# Shaping a minibinder against an HPt domain-containing protein

The target is an HPt domain-containing protein from Sphingomonadales, and the sequence used here may be a single domain of it. Its binding site combines a helical surface with the loop that forms its C-terminal tail.

Target sequence: MNMHTPNDHGLAERVRAHFPDAEGAELAHRVTLLRAIDHAAALRGSTDSWLAAECAKLAHDVASMFVFRRDESVDRLEEATRLSRNLVSAAMRAAALNDPVTPL

Starting minibinder, 91 residues: MKVYYVVLEEGESFRLEANGTEIEARFEDGRLRVENKSDSGEPALLLVEALDENGREIMEALIELPPGREKVISADESESLDRFKVYIAVN

Predicted structure:
């Protein structure tokens, strides 16, 4: 196996282990929150930038707070998804090296 | 994990080789084609921004690209598309 990171199918199974009836938008948002957790953890664990680490920590905290929260509305899950993804993006921007790759 | 970035105008390409990970991209015909040419390993995390001539963001996509896979990204309003800025997180 070249990859041990869960794909969308594996993430959906993790969500359904907690919420067997999850489907549609709820399932999609919870899967996205799981993905954000994985991305945030990887960025946080390997960056030298304190700003990137803080953005990644916040992304992780937001996503972790909502991903398995019971009785949560789809609108709140969507908001959490949007926020956590924006924080992952901010972490990537903050972690970016000063030396850009030169085009060929 | 390091995060590299590149800015590509129409017709430009890049190749990044780091820690056994190989990412290639080409901006051609109004589209960005990104390929993870690595043989194995964790998926690469990319943040792709399409920008107009004034640096205003037209679209943004956060994508996960597994080894051996590619993705084609198009901006909805291609006439305003000036360049792509691509951030790549590599282990």
């Amino acid at each position: 196996m070249n990859m041990h990171t869960p794909n969308d199918h594996g993430l959906a199974e993790r969500v359904r282990a907690h919420f067997p009836d999850a489907e549609g938008a709820e399932l999609a948002h919870r899967v996205t929150l799981l993905r954000a957790i994985d991305h945030a953890a990887a960025l946080r664990g390997s960056t030298d930038s304190w700003l990137a680490a803080e953005c990644a920590k916040l992304a992780h905290d937001v996503a972790s707070m909502f991903v398995f929260r019971r009785d949560e509305s789809v609108d709140r899950l969507e908001e959490a998804t949007r926020l956590s993804r924006n924080l992952v993006s901010a972490a990537m921007r903050a972690a970016a090296l000063n030396d850009p790759v030169t085009p060929l | 994990m390091k995060v590299y970035y590149v800015v590509l105008e129409e017709g430009e390409s890049f190749r990044l080789e780091a820690n056994g990970t190989e990412i290639e991209a080409r901006f051609e015909d109004g589209r960005l084609r990104v390929e993870n040419k690595s043989d194995s390993g964790e998926p690469a995390l990319l943040l792709v921004e399409a920008l107009d001539e004034n640096g205003r963001e037209i679209m943004e996509a956060l994508i996960e690209l597994p080894p051996g896979r590619e993705k084609v990204i198009s901006a909805d309003e291609s006439e305003s598309l000036d360049r792509f800025k691509v951030y790549i997180a590599v282990n």

All structures and binding effects described here come from computation, not from measurement. Each mutant is made from the incumbent, the best design so far, and compared with it. Mutations are always in the binder, and because they come in pairs, the role of either one is an inference.

## The first strand and the central sheet

Q: What do V3->M and L8->D do to the starting design?

A: Predicted affinity falls sharply. In the binder's first strand, V3 nestles against target M92, A95 and A96 and pairs its backbone with target L97, while L8 rests on target P103. Methionine loses the A95 contact and the pairing, and aspartate finds no steady partner. The binder shifts, also losing hydrogen bonds to target S46 and V101. Extra length at one site and charge at the other may both disturb the strand's alignment.

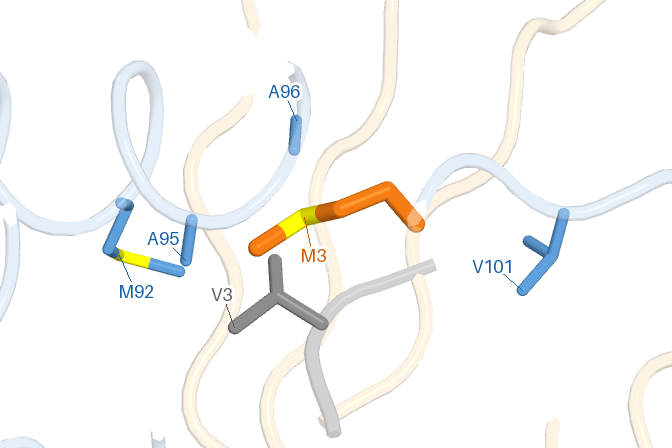
V3->M near target M92, A95, A96 and V101, with the old binder laid onto the new pose, the old side chain gray, the new one orange and target residues blue. These views use one predicted model apiece and draw its polar contacts as dashes; the text counts only contacts that most of the models share.

Q: How does the mutant with V3->A and E64->Y fare?

A: It is expected to be a weaker binder. Alanine still meets target A95 and A96, but gives up M92 and the backbone bond to L97. In strand 6, E64 only grazes target R35 and H39, whereas tyrosine lies against H39. With both a longer and a shorter replacement losing the L97 bond, valine's compact, branched shape seems to suit position 3.

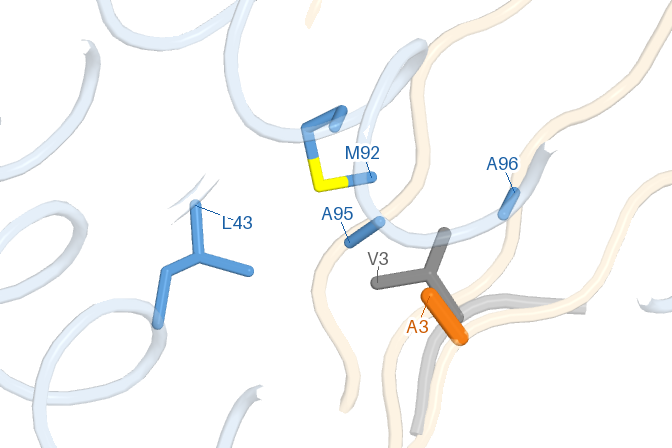
V3->A beside target L43, M92, A95 and A96.

Q: What follows from Y5->E with L62->R?

A: By the model, this mutant is far less likely to bind. Binder Y5 covers target P100 and pairs its backbone with V101, and glutamate does neither. In strand 6, L62 lies against target R85 and V88. Arginine gains hydrogen bonds to target N86 and S89, but leaves V88 and brings positive charge close to R85. The lost ring and the repulsion could both contribute.

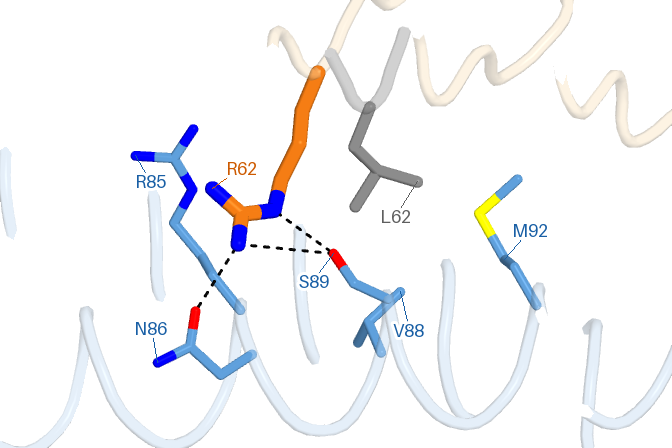
L62->R among target R85, N86, V88, S89 and M92.

Q: What is the effect of L46->N and A89->D?

A: The pair is predicted to diminish binding. These positions, in strands 5 and 8, only brush the target before and after, both near its M92. Elsewhere, binder M1 loses touch with target A42. The contacts explain little, though polar replacements might unsettle the binder's own sheet.

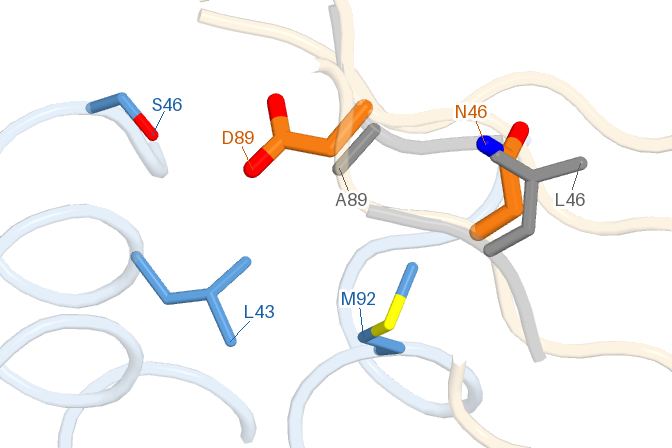
A89->D and L46->N near target L43, S46 and M92.

## Along the target's tail

Q: How do V6->L and R15->Y affect the design?

A: Predicted affinity falls, so the starting design remains the incumbent. Binder V6 fits against target V101 and P103, which leucine, although larger, merely skims. In strand 2, position 15 loses a faint contact with target L104, while neighboring F14 gains one with target P103. Leucine's shape may fit the tail less well.

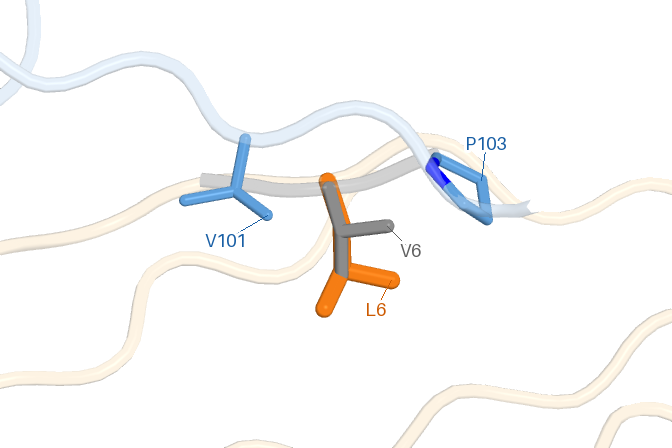
V6->L next to target V101 and P103.

Q: What happens with Y5->W and P43->A?

A: This mutant is expected to be a stronger binder, and it becomes the incumbent. Tryptophan keeps tyrosine's contact with target P100 and the backbone pairing with V101. It also reaches target A96 and D99 and hydrogen-bonds to the backbone of L97. Binder position 43, in a loop, has no lasting contact either way. The broader ring with its NH donor is the likelier cause, although neither mutation is tested alone.

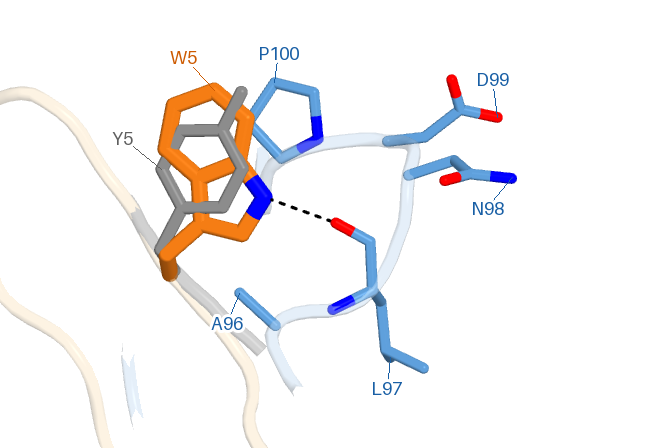
Y5->W alongside target A96, L97, N98, D99 and P100.

## The helical face

Q: Starting from the W5 design, what do M1->F and L46->E do?

A: They make binding less likely in the model. Binder M1 rests on target A42 and L43 and hydrogen-bonds through its backbone to S46. Phenylalanine keeps these partners, and binder position 46 still hardly reaches target M92. The contacts give no clear reason, but glutamate in place of leucine may strain the binder's fold.

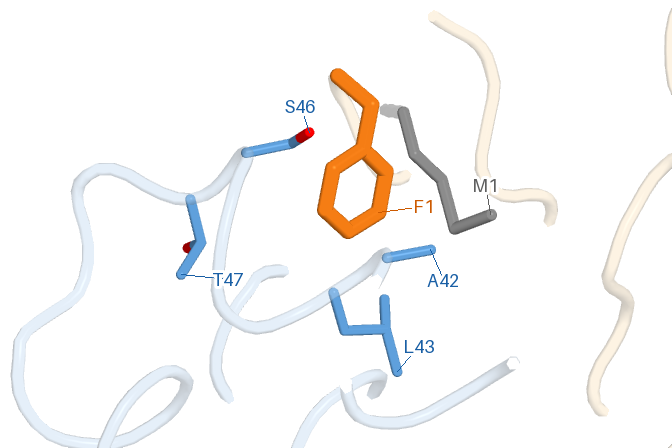
M1->F near target A42, L43, S46 and T47.

Q: What comes of pairing E57->V with E64->G?

A: A weaker binder is expected. Valine removes the salt bridge from binder loop residue E57 to target R93. In this incumbent, E64 sits closely against the target, forming a salt bridge with R35 and a hydrogen bond with H39, and glycine loses both. Other contacts rearrange, with binder W5 slipping off target A96. The loss of charge pairing is a plausible cause.

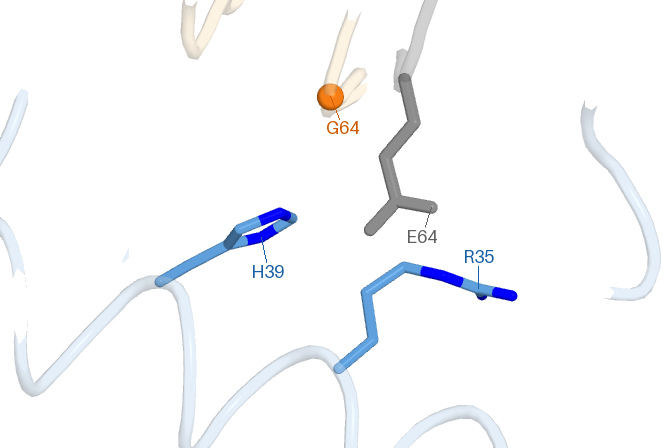
E64->G opposite target R35 and H39.

Q: How does the design respond to L46->R and E60->N?

A: Predicted affinity drops steeply. In the incumbent, L46 scarcely meets target M92, and E60 in strand 6 forms a salt bridge with target R93. The mutant cannot be placed reliably, so its contacts are unknown. Neutral asparagine cannot supply that bridge, and arginine may disrupt the sheet, as suspected for other polar replacements of binder L46.

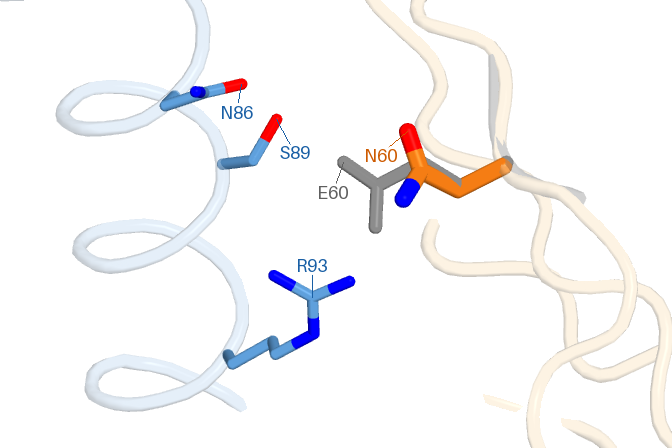
E60->N near target N86, S89 and R93, with the mutant laid onto the earlier design's pose.

Q: What about L47->A together with Y87->L?

A: The model makes this mutant much less likely to bind. Binder L47, in strand 5, presses against target S89, M92 and R93, while Y87, in strand 8, covers target R93 and A96. No dependable arrangement emerges for the mutant. Shrinking both side chains probably removes much of the surface that seats the sheet on this helix.

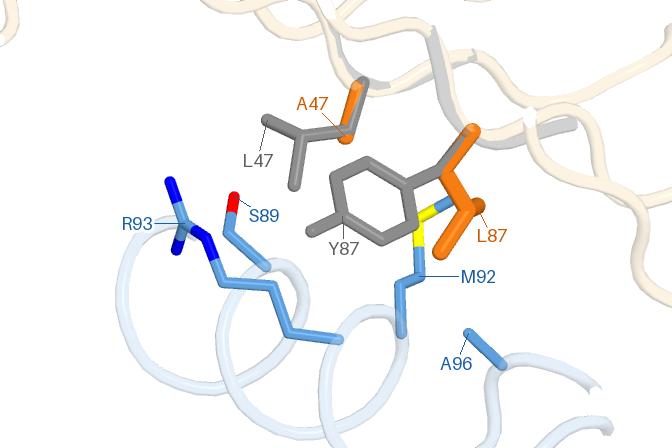
Y87->L and L47->A near target S89, M92, R93 and A96, with the mutant laid onto the earlier design's pose.

## The strands flanking the tail

Q: What do V6->A and S13->K bring?

A: Predicted affinity is about unchanged, and the incumbent stays. Alanine keeps target V101 but loses P103. In strand 2, lysine preserves serine's backbone pairing with target L104 and also leans against that residue. The loss and gain may cancel, or both may matter little.

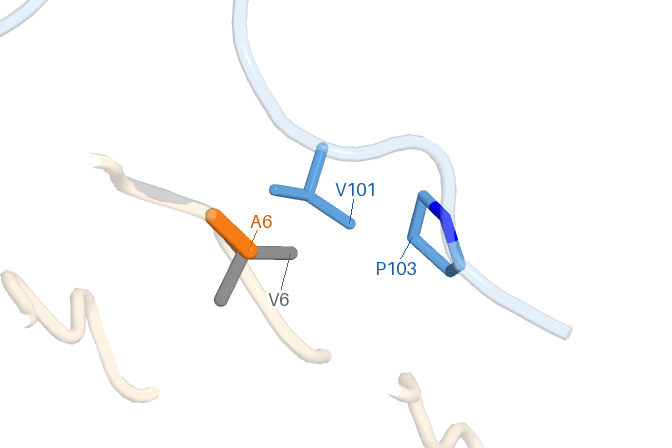
V6->A beside target V101 and P103.

Q: Where do W5->E and L62->E lead?

A: They are predicted to diminish binding greatly. Glutamate at position 5 loses tryptophan's broad hold on the tail, and binder V3 and Y4 lose their links to target L97. At position 62, a salt bridge with target R85 replaces leucine's packing and backbone hydrogen bond. Binder K2 also gains a bridge to target D99. These charge pairs apparently cannot make up for the lost packing and strand pairing.

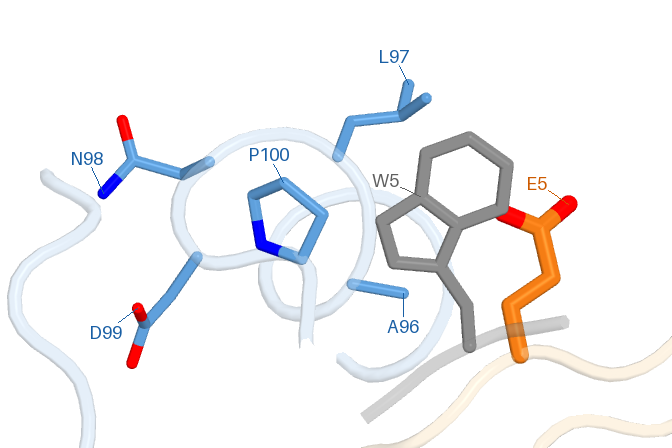
W5->E alongside target A96, L97, N98, D99 and P100.

Q: How does F14->M with E57->M turn out?

A: Predicted affinity rises, and both mutations pass into the new incumbent. In strand 2, F14 only grazes target L104, whereas flexible methionine settles against V101. Binder M57 gives up the salt bridge to target R93 and makes only a glancing contact. That bridge therefore seems dispensable, perhaps because binder E49 and E60 also pair with R93. This points toward E64->G as the costlier partner of the earlier E57->V.

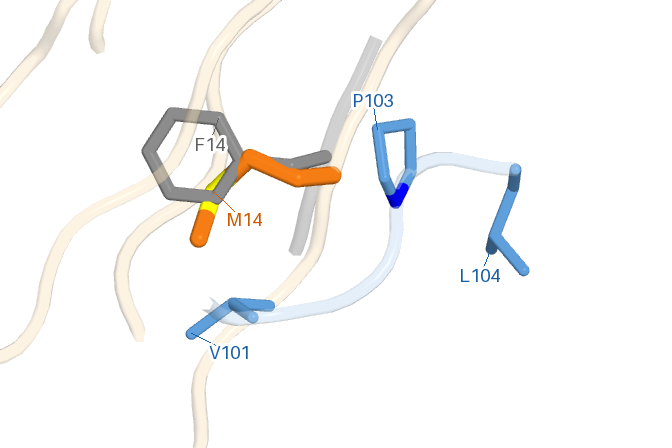
F14->M near target V101, P103 and L104.

Q: What results from V6->S and L47->F?

A: The mutant is expected to bind more weakly. Serine retains target V101 and hydrogen-bonds to its backbone, but loses P103. Phenylalanine meets target S89, M92 and R93, just as leucine does. Elsewhere, binder Y87 gains target M92, while binder E64 loses its bridge to target R35 and binder P66 leaves target T5. Since the V6->A mutant tolerates losing P103, serine's polarity or phenylalanine's bulk is a likelier cause.

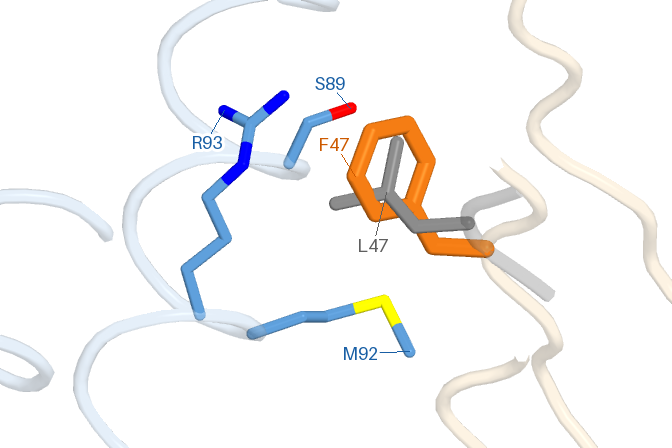
L47->F against target S89, M92 and R93.

## Around the target helices

Q: What is the outcome of G41->D and A89->G?

A: The pair is predicted to boost binding, and this mutant takes over as incumbent. Binder loop position 41 loses a faint contact with target H4, and position 89 still only skims target M92. Binder M1 gains a backbone hydrogen bond with target A42. The mutated residues' contacts do not explain the gain, though the binder may seat a little differently.

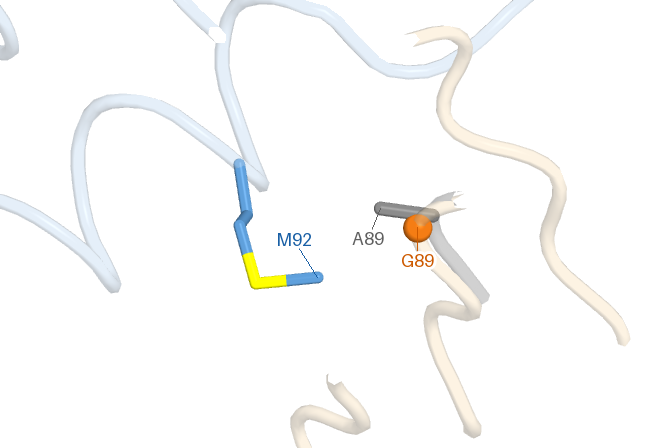
A89->G near target M92.

Q: How do E49->K and E64->F change the picture?

A: A far weaker binder is expected, and the incumbent is kept. Binder E49, in strand 5, forms a salt bridge with target R93, and E64 engages target R35 and H39. The mutant's position is too uncertain to assign contacts. Reversing one charge and removing another presumably spoils the match to the target's arginines.

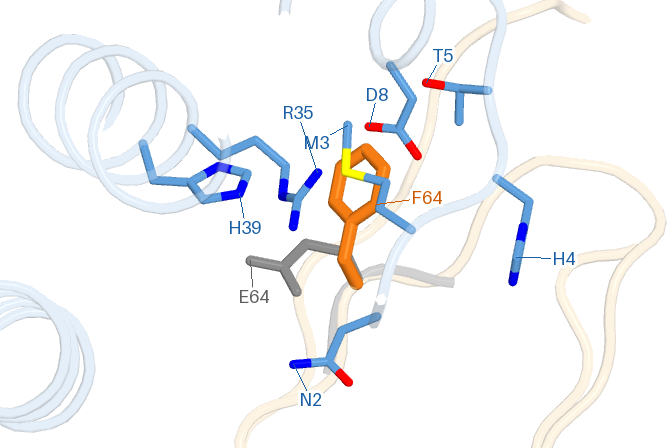
E64->F near target H4, T5, R35 and H39, with the mutant laid onto the earlier design's pose.

## The whole interface

The best design overall carries Y5->W, F14->M, G41->D, P43->A, E57->M and A89->G. It is expected to be a much stronger binder than the starting design, and its interface is predicted with confidence.

Final sequence: MKVYWVVLEEGESMRLEANGTEIEARFEDGRLRVENKSDSDEAALLLVEALDENGRMIMEALIELPPGREKVISADESESLDRFKVYIGVN

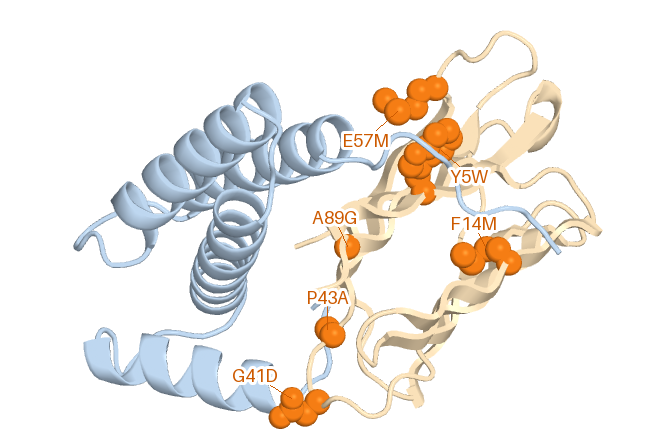
The final complex, with the target pale blue, the binder pale orange and side chains that differ from the start as orange spheres.

Along the tail, the predictions favor binder strands that pair with the backbone of target L97, V101 and L104. The preferred binder side chains are a compact valine at 3, a broad tryptophan at 5, a small nonpolar residue at 6, leucine at 8 and methionine at 14.

On the helices, they favor hydrophobic cover from binder M1, L45, L47, L62 and Y87. Acidic side chains complement it, with binder E49 and E60 facing target R93 and binder E64 facing target R35 and H39. Binder position 57 need not be acidic, and position 89 accepts glycine.

With the caution that every mutation has a partner, the predictions argue against charge at binder positions 5, 8 and 62, polar replacements for L46, resizing V3 or L47, and shrinking Y87. They also disfavor giving up the glutamates at 49, 60 and 64, or gaining a salt bridge at the expense of close packing and backbone pairing.